Design review of an antibody Fv against a cyanobacterial DUF190 protein

The target was a DUF190 domain-containing protein from Cyanophyceae, possibly a single domain of it, and the binder was an antibody Fv.

Target sequence: MIWQQLTIYIGESDRWHHQPLYTALIELARKQGLPGATATRAIAGFGKHSTIHTTHLLELSSDLPVVVTIIDRGEAISQFLPLVREMVKDGLVTLHTVEVLHHAPTS

Starting design: VH: QVQLQQSGAELMKPGASVKISCKATGYTFLLHAIEWVKQRPGHGLEWIGEIVIYVGIVHYNEKFKGKATFTADKSSNTAYMQLSSLTSEDSAVYYCARSNDEDPETLAYWGQGTSVTVSS VL: DIKMTQSPSSMYASLGERVTITCKASQDISKYLNWFQQKPGKSPKTLIYRADKLEDGVPSRFSGSGSGQDYSLTISSLEYEDMGIYYCLQLFSQPPTFGSGTKLEIK

Computed backbone of the complex, before any changes:
Amino acid sequence: MIWQQLTIYIGESDRWHHQPLYTALIELARKQGLPGATATRAIAGFGKHSTIHTTHLLELSSDLPVVVTIIDRGEAISQFLPLVREMVKDGLVTLHTVEVLHHAPTS
Amino acid sequence: QVQLQQSGAELMKPGASVKISCKATGYTFLLHAIEWVKQRPGHGLEWIGEIVIYVGIVHYNEKFKGKATFTADKSSNTAYMQLSSLTSEDSAVYYCARSNDEDPETLAYWGQGTSVTVSS
Amino acid sequence: DIKMTQSPSSMYASLGERVTITCKASQDISKYLNWFQQKPGKSPKTLIYRADKLEDGVPSRFSGSGSGQDYSLTISSLEYEDMGIYYCLQLFSQPPTFGSGTKLEIK
């Protein structure tokens, strides 16, 4: 059984149907029965528009980079990936194999 | 060309339910959410919510939770909004809308509107 | 909810005049703003999306500008067919919210 990590690099102010894109990705992962999804806010970074964002200046502006991480079996990731491709227009999406040492049963 | 054709005007009694349809033509129905908007004279415009068809997700304005229910029939390319427990406050023109092809965060194509009148 | 404060609430202008309508959001909406026109008994007609992009079929005398919390719609040279009520709409955060409208009348 091959397990994979799907990593999605987007902006905090990216939207999907009038809500944060990172929130939408987490909600859709949950609806699809995936075991979990985590959004992590970066302290600095830049993306496609070459605008540097950092917590020093941007604590008041809320447009920090966000990384959404999803770990599941390769088959489940493959079924979820078409939705991610439709939702993420300007972000980076990466995929790599992971070895899972422990996991809880899906509730 | 994109068209959103809504069902006709409705005259309803208090406490009844009404179901408004929005038939989509000229595009692939699954690719765009259907947004619903209420307009009352003197109260402006209010977003009721949306149905994101390709993922089967509905989002409701909290103000309309329990009042409005969205569904879609993919085989007929038709979205529906049901309004329950009608009162005079529900008398309005209701629009469906979808985004343009460039930016999903738009209301670019509008239906012709459906007038609902709730009489006592 | 994000409050959209639109001004003026109504105005008179002459044919050929430059007209500007403003909309202020209660927080940064990152240019997720539409402008639309509504004539009596008609459905809305969207003019501008993403604050400054012209919808197909809309005359080039219409333009939008702004960022952050402050946005404007400009009609460079008023024509008779431009009479109606103009609204702004933010689509940054749920629920999307509308301005109260600007009624434009010709002297």

The site comprised a target loop running through Arg15, Trp16, His17 and His18, and a helical surface including Leu28, Lys31, Leu83 and Glu86. Binder residues are labelled heavy or light and numbered sequentially along each chain, and all other residues are the target's. Every structure and effect described here came from computation, not from experiment. Each variant was built from, and compared with, the best design so far, called the incumbent.

The first variant, light L91I, changed a CDR-L3 leucine that rested against His18. Predicted affinity fell, and no reliable complex could be modelled. Isoleucine branches closer to the backbone than leucine, which may have fitted poorly beside the histidine ring.

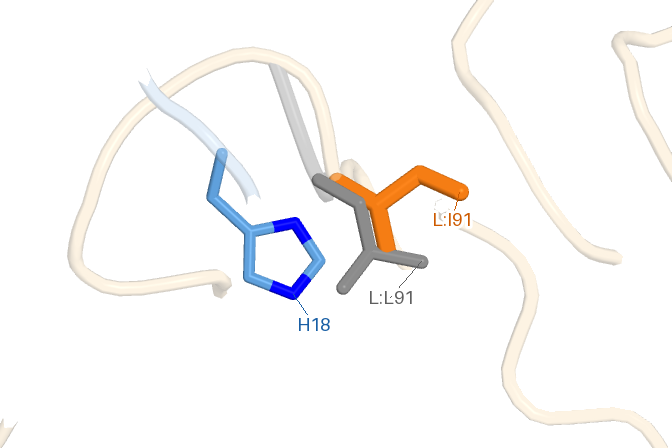
Light L91I beside His18, with the old side chain in gray, the new one in orange and target residues in blue. The close-ups each come from a single predicted structure, whose polar contacts are dashed; some don't hold up in repeat predictions, and the text doesn't count them.

Heavy E105N came together with light S93N. The CDR-H3 glutamate lay against Arg15, His17 and His18, hydrogen bonding to both histidines, while the CDR-L3 serine only grazed His18. The pair was predicted to be beneficial and became the incumbent. Heavy Asn105 bonded to the backbone of Arg15, His17 and His18, and light Asn93 bonded to Arg15. An amide both donates and accepts hydrogen bonds, which plausibly suited an exposed loop backbone, though neither mutation was tested alone.

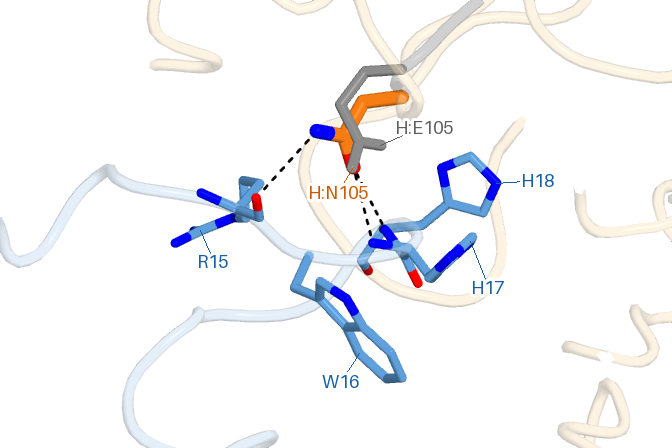
Heavy E105N with Arg15, Trp16, His17 and His18.

Light S30L/L91H altered a CDR-L1 serine at the fringe of Ser13 and the leucine against His18. Predicted affinity fell sharply, leaving no trustworthy pose. A rigid, polar ring may have been awkward beside His18, but the larger residue at light 30 could also have contributed.

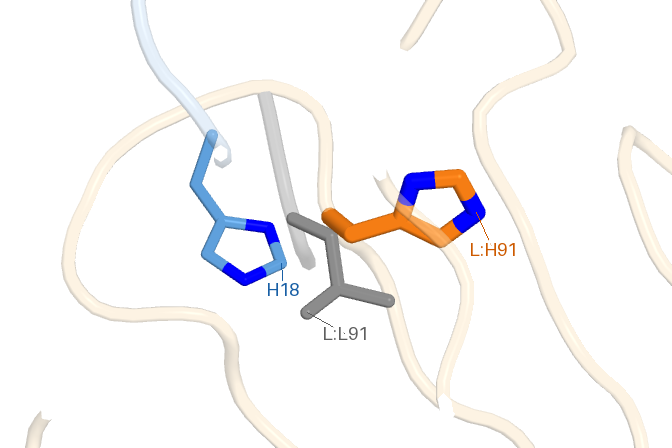
Light L91H next to His18.

Heavy N105E was combined with light Y32Q/F92D/Q94T. Heavy Asn105 and light Gln94 bonded to the loop backbone, light Tyr32 and Phe92 lay against Arg15, and Phe92 also touched Ser13. The set was predicted to be very damaging, and its binding mode was uncertain. Glutamate at heavy 105 had been compatible with the starting complex, so suspicion fell more on the light mutations, which removed the aromatic rings around Arg15.

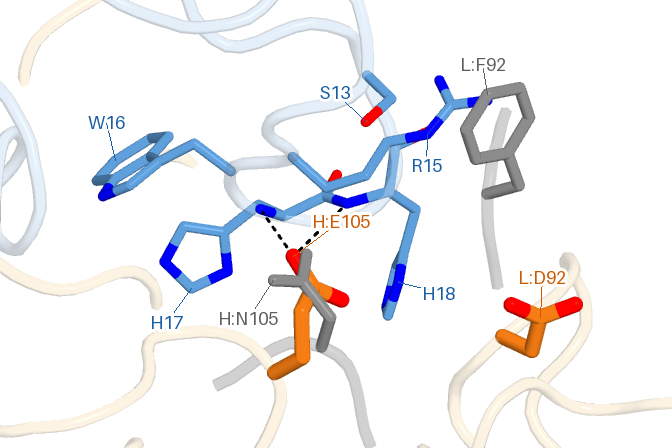
Heavy N105E and light F92D with Ser13 and the Arg15 to His18 loop.

Light F92Y added a hydroxyl to the ring touching Ser13 and Arg15, at a position whose backbone also bonded to Arg15. This was predicted to be neutral and was not kept. Tyrosine preserved those contacts and added a hydrogen bond to Arg15, which perhaps only repaid the cost of displacing water.

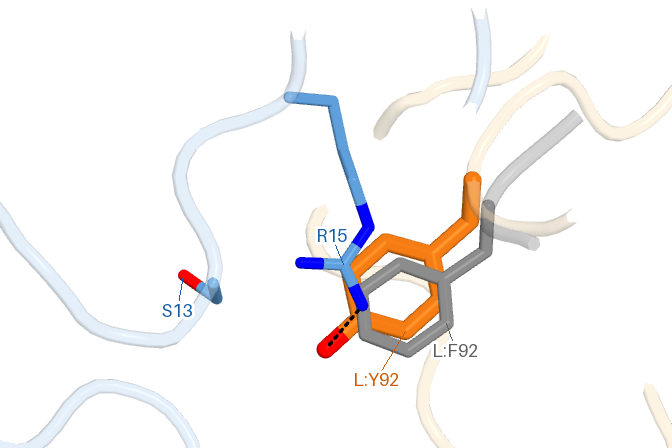
Light F92Y with Ser13 and Arg15.

Heavy V52A and light F92H changed a CDR-H2 valine lying on Trp16 and His17, along with the same phenylalanine. Predicted affinity dropped steeply. Heavy Ala52 reached only Trp16, light His92 kept Arg15 but lost Ser13, and heavy Val55 shifted from Leu28 to Met87. Smaller side chains probably loosened the packing on both sides of the loop.

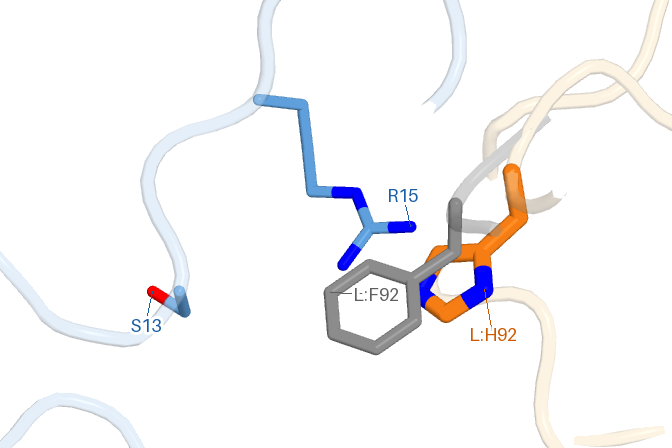
Light F92H with Ser13 and Arg15.

The next variant joined heavy E35H/N105V to light N93W/P96Q. Heavy Glu35 in CDR-H1 bonded to His18, light Pro96 in CDR-L3 sat against it, and the two asparagines bonded to the loop backbone and Arg15. The combination was predicted to be highly deleterious and gave no dependable structure. Valine cannot make side-chain hydrogen bonds, and His18 lost its acidic partner, so either change might have mattered.

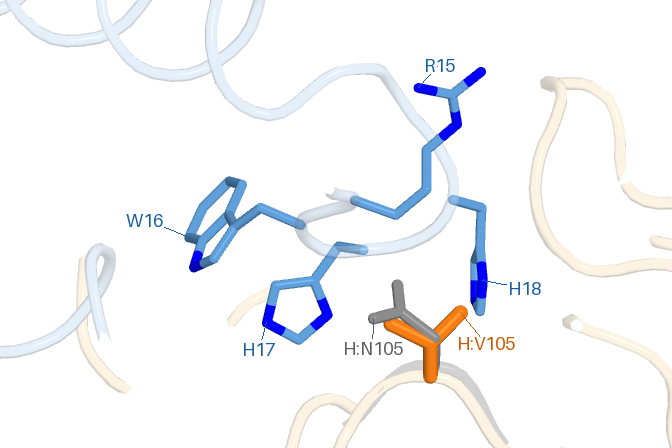
Heavy N105V with Arg15 through His18, the variant laid onto the earlier design's pose.

Heavy Y54R/N105S with light Y32F/F92D replaced a CDR-H2 tyrosine on Leu83, the asparagine holding the loop backbone, and both rings on Arg15. Here predicted affinity fell a long way, and the binder could not be placed with confidence. Serine may have been too short to span the loop, and aspartate, despite its complementary charge, offered Arg15 no flat face to lie on.

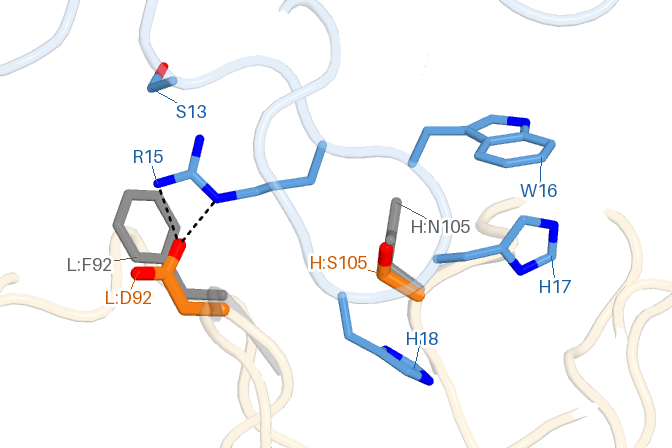
Light F92D and heavy N105S with Ser13 and Arg15 through His18.

Heavy E35S/L107M and light Y32F/F92I were then tried together. Heavy Glu35 bonded to His18, heavy Leu107 in CDR-H3 brushed it, and the light residues flanked Arg15. These mutations were predicted to be very harmful, with no credible pose. Losing the carboxylate at His18 and a ring at Arg15 were both plausible causes.

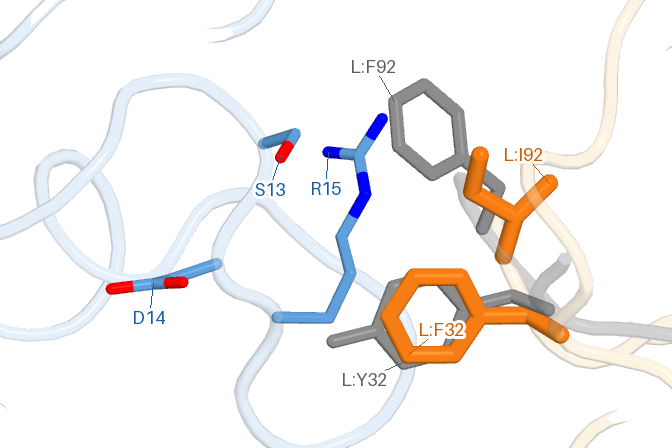
Light F92I and Y32F with Ser13, Asp14 and Arg15.

Light S30T modified the serine that skimmed Ser13. It was predicted to be harmless but no improvement, and the incumbent stayed. Threonine only brushed Ser13 and Ser62, suggesting that this edge position contributed little.

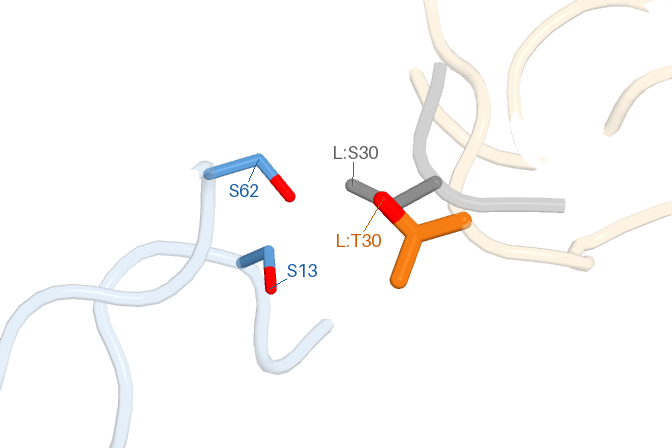
Light S30T near Ser13 and Ser62.

Heavy F29L changed a CDR-H1 phenylalanine with no consistent target contact. Predicted affinity rose, and the mutation was carried forward. Heavy Leu29 packed against Glu86, the backbone of heavy Leu30 bonded to Glu86, and heavy Leu31 met Trp16 and bonded to the His17 backbone or side chain through its own main chain. Heavy Glu50 lost its bond to His17, and heavy Val52 its packing there. Position 29 usually supports CDR-H1 from within, so the smaller residue probably let that loop settle against the target.

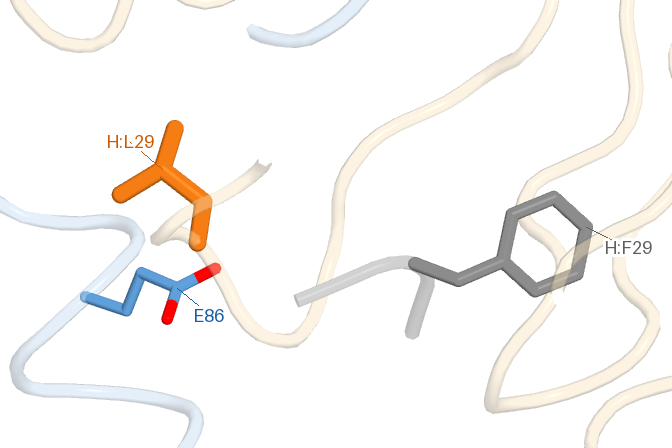
Heavy F29L near Glu86, with the old binder laid onto the new pose.

Heavy L29F/N105D with light F92Y/Q94G altered the leucine on Glu86, the ring on Ser13 and Arg15, and two amides bonded to the loop backbone. The result was a large fall in predicted affinity and an unresolved pose. Light F92Y had been neutral alone, so the likelier causes were the reversion at heavy 29 and the loss of the amides.

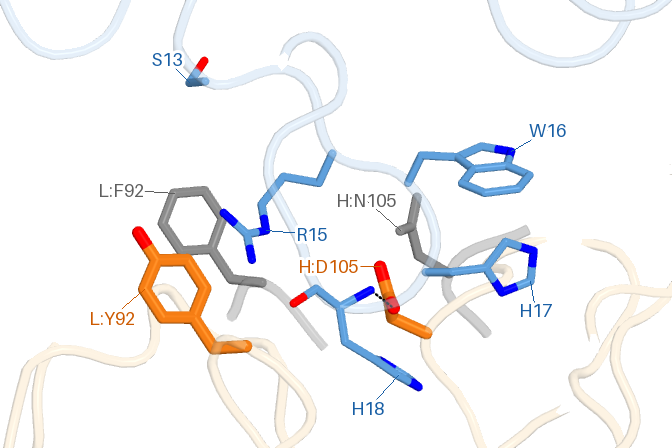
Heavy N105D and light F92Y with Ser13 and Arg15 through His18.

Light P96Q, on its own, replaced the proline against His18. It was predicted to be deleterious. Glutamine touched His18 and hydrogen bonded to it, but heavy Glu35 and the framework residue heavy Trp47 no longer packed against that histidine. The new bond apparently did not compensate for disturbing the pocket between the chains.

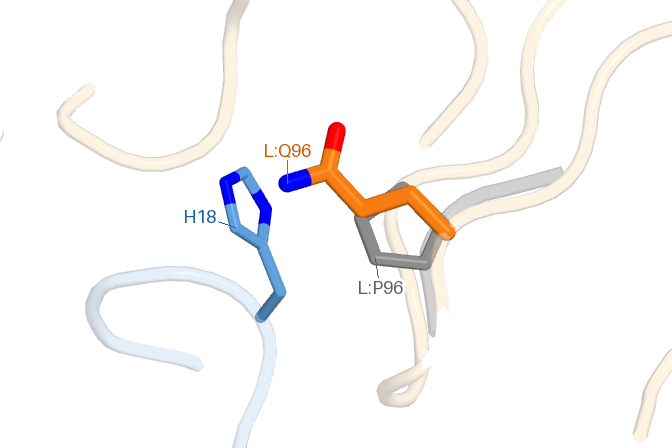
Light P96Q beside His18.

Heavy L29S/A33L/N105D was paired with light Q94W. Heavy Leu29 touched Glu86, heavy Ala33 in CDR-H1 touched His17, and heavy Asn105 and light Gln94 held the loop backbone. Predicted affinity declined greatly. Heavy Ser29 bonded to Glu86, heavy Leu33 reached Trp16 and His17, and heavy Asp105 bonded to His18. However, neither heavy Asp105 nor light Trp94 kept the bonds to the loop backbone, and His18 lost packing from heavy Glu35 and Trp47. Those losses probably outweighed the gains.

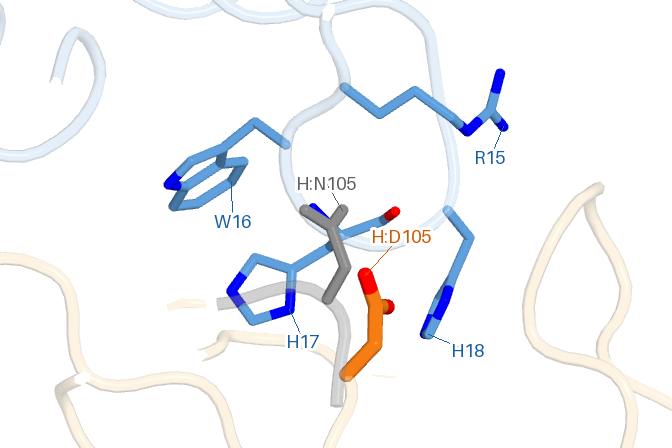
Heavy N105D with Arg15, Trp16, His17 and His18.

Heavy A33G and light F92Y changed the alanine on His17 and the ring on Ser13 and Arg15. The pair was predicted to be tolerated, without gain, and was set aside. Glycine scarcely reached His17, and tyrosine kept Arg15 but not Ser13. Heavy Glu50 regained its bond to His17 as heavy Pro104 lost one, and the backbone of light Leu91 bonded to His18, so the changes may have cancelled out.

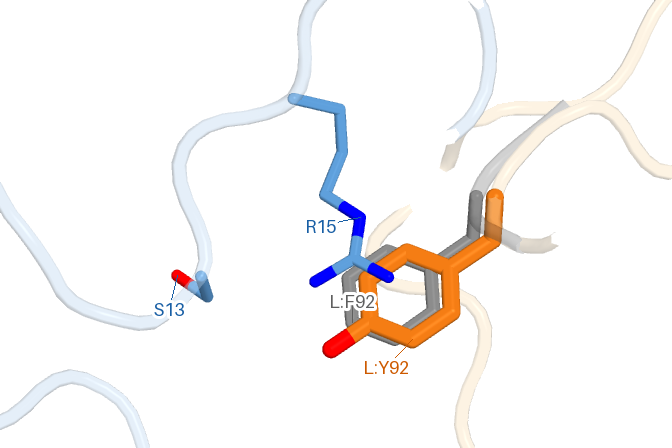
Light F92Y with Ser13 and Arg15.

Heavy L29F/A33G/V52T with light F92L changed residues touching Glu86, His17, Trp16, and Ser13 and Arg15, respectively. This was predicted to be severely damaging. Heavy Phe29 and Gly33 made no lasting contact, and the CDR-H1 contacts gained with F29L disappeared. Heavy Thr52 touched Trp16 and His17, while light Leu92 lay on Arg15 without the backbone bond. The retreat of CDR-H1 and the weaker hold on Arg15 probably both counted.

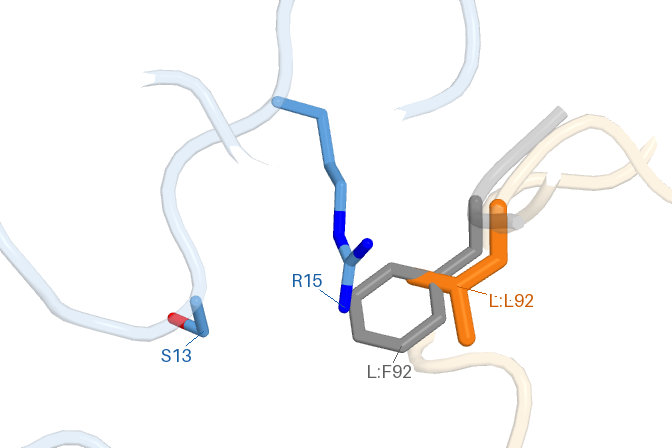
Light F92L with Ser13 and Arg15.

Heavy H32K/V52I was combined with light L91G/F92Y. Heavy His32 in CDR-H1 grazed His17 and Glu86, heavy Val52 lay on Trp16, light Leu91 on His18, and light Phe92 on Ser13 and Arg15. The variant was predicted to be advantageous and became the incumbent. Heavy Lys32 had no stable contact, heavy Ile52 stayed on Trp16, the light Gly91 backbone bonded to His18, and light Tyr92 added a bond to Arg15. Heavy Leu31 gained Leu28, and His17 exchanged packing from heavy Ala33 for contacts with heavy Glu50 and Pro104. Glycine may have given His18 room that isoleucine and histidine had not, but no single mutation could be credited.

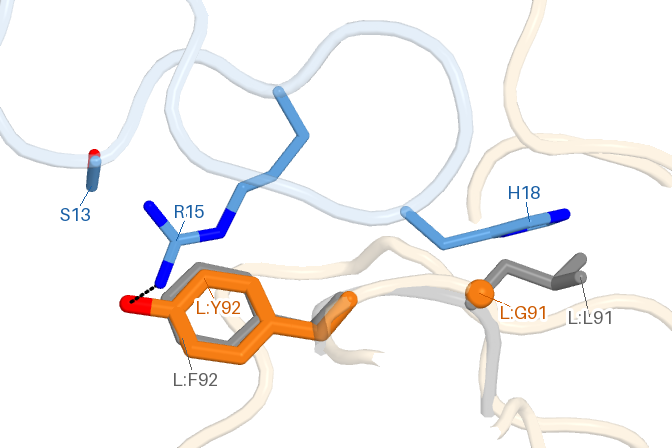
Light F92Y and L91G with Ser13, Arg15 and His18.

Heavy E35I/N105R with light Y32F/Y92T replaced the glutamate bonded to His18, the asparagine bonded to the loop backbone, and both tyrosines bonded to Arg15. Predicted affinity fell heavily. Heavy Ile35 and light Phe32 lost steady contact, heavy Arg105 merely skimmed the histidines, and light Thr92 made a backbone bond to His18 instead of Arg15. Heavy Glu50 let go of His17 and heavy His59 of Glu27. Much of the polar network had gone, which probably explained the fall.

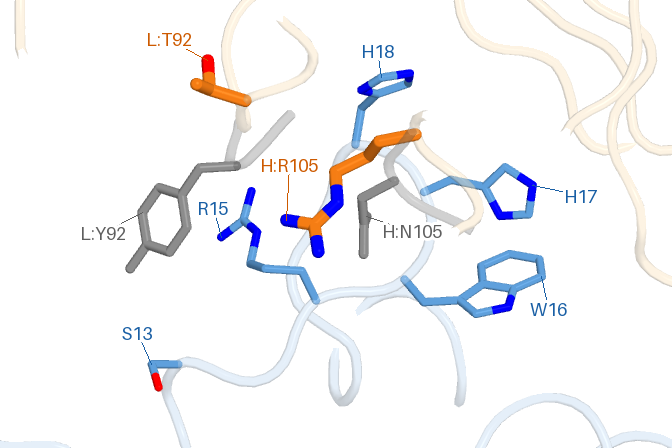
Heavy N105R and light Y92T with Ser13 and Arg15 through His18.

The best design overall carried heavy F29L/H32K/V52I/E105N and light L91G/F92Y/S93N. Its modelled interface was confident, and its predicted affinity was far above that of the start.

Final design: VH: QVQLQQSGAELMKPGASVKISCKATGYTLLLKAIEWVKQRPGHGLEWIGEIIIYVGIVHYNEKFKGKATFTADKSSNTAYMQLSSLTSEDSAVYYCARSNDEDPNTLAYWGQGTSVTVSS VL: DIKMTQSPSSMYASLGERVTITCKASQDISKYLNWFQQKPGKSPKTLIYRADKLEDGVPSRFSGSGSGQDYSLTISSLEYEDMGIYYCLQGYNQPPTFGSGTKLEIK

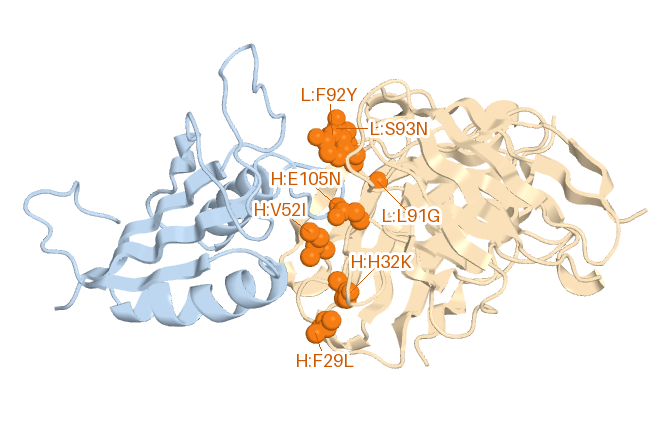
The whole final complex, with the target in pale blue, the binder in pale orange and side chains that differ from the start as orange spheres.

The predictions favored a binder that enclosed the Arg15 to His18 loop. Its backbone was best served by amides at heavy 105 and light 94. Arg15 suited aromatic rings at light 32 and 92, with phenylalanine and tyrosine about equal at 92, and an asparagine at light 93. His18 suited a pocket of heavy Glu35, heavy Trp47 and light Pro96, with glycine or leucine at light 91, while heavy Glu50 partnered His17. Trp16 and the helical surface favored aliphatic side chains at heavy 31, 52, 55 and 57, with leucine at heavy 29 appearing to bring CDR-H1 into place.

The clearest things to avoid, each shown by a single mutation, were isoleucine at light 91, glutamine at light 96 and phenylalanine at heavy 29. The predictions also disfavored replacing heavy Glu35, the backbone-binding amides or the large rings around Arg15, although that evidence came only from combined mutations. An extra hydrogen bond was not enough to raise predicted affinity when it cost packing around His18.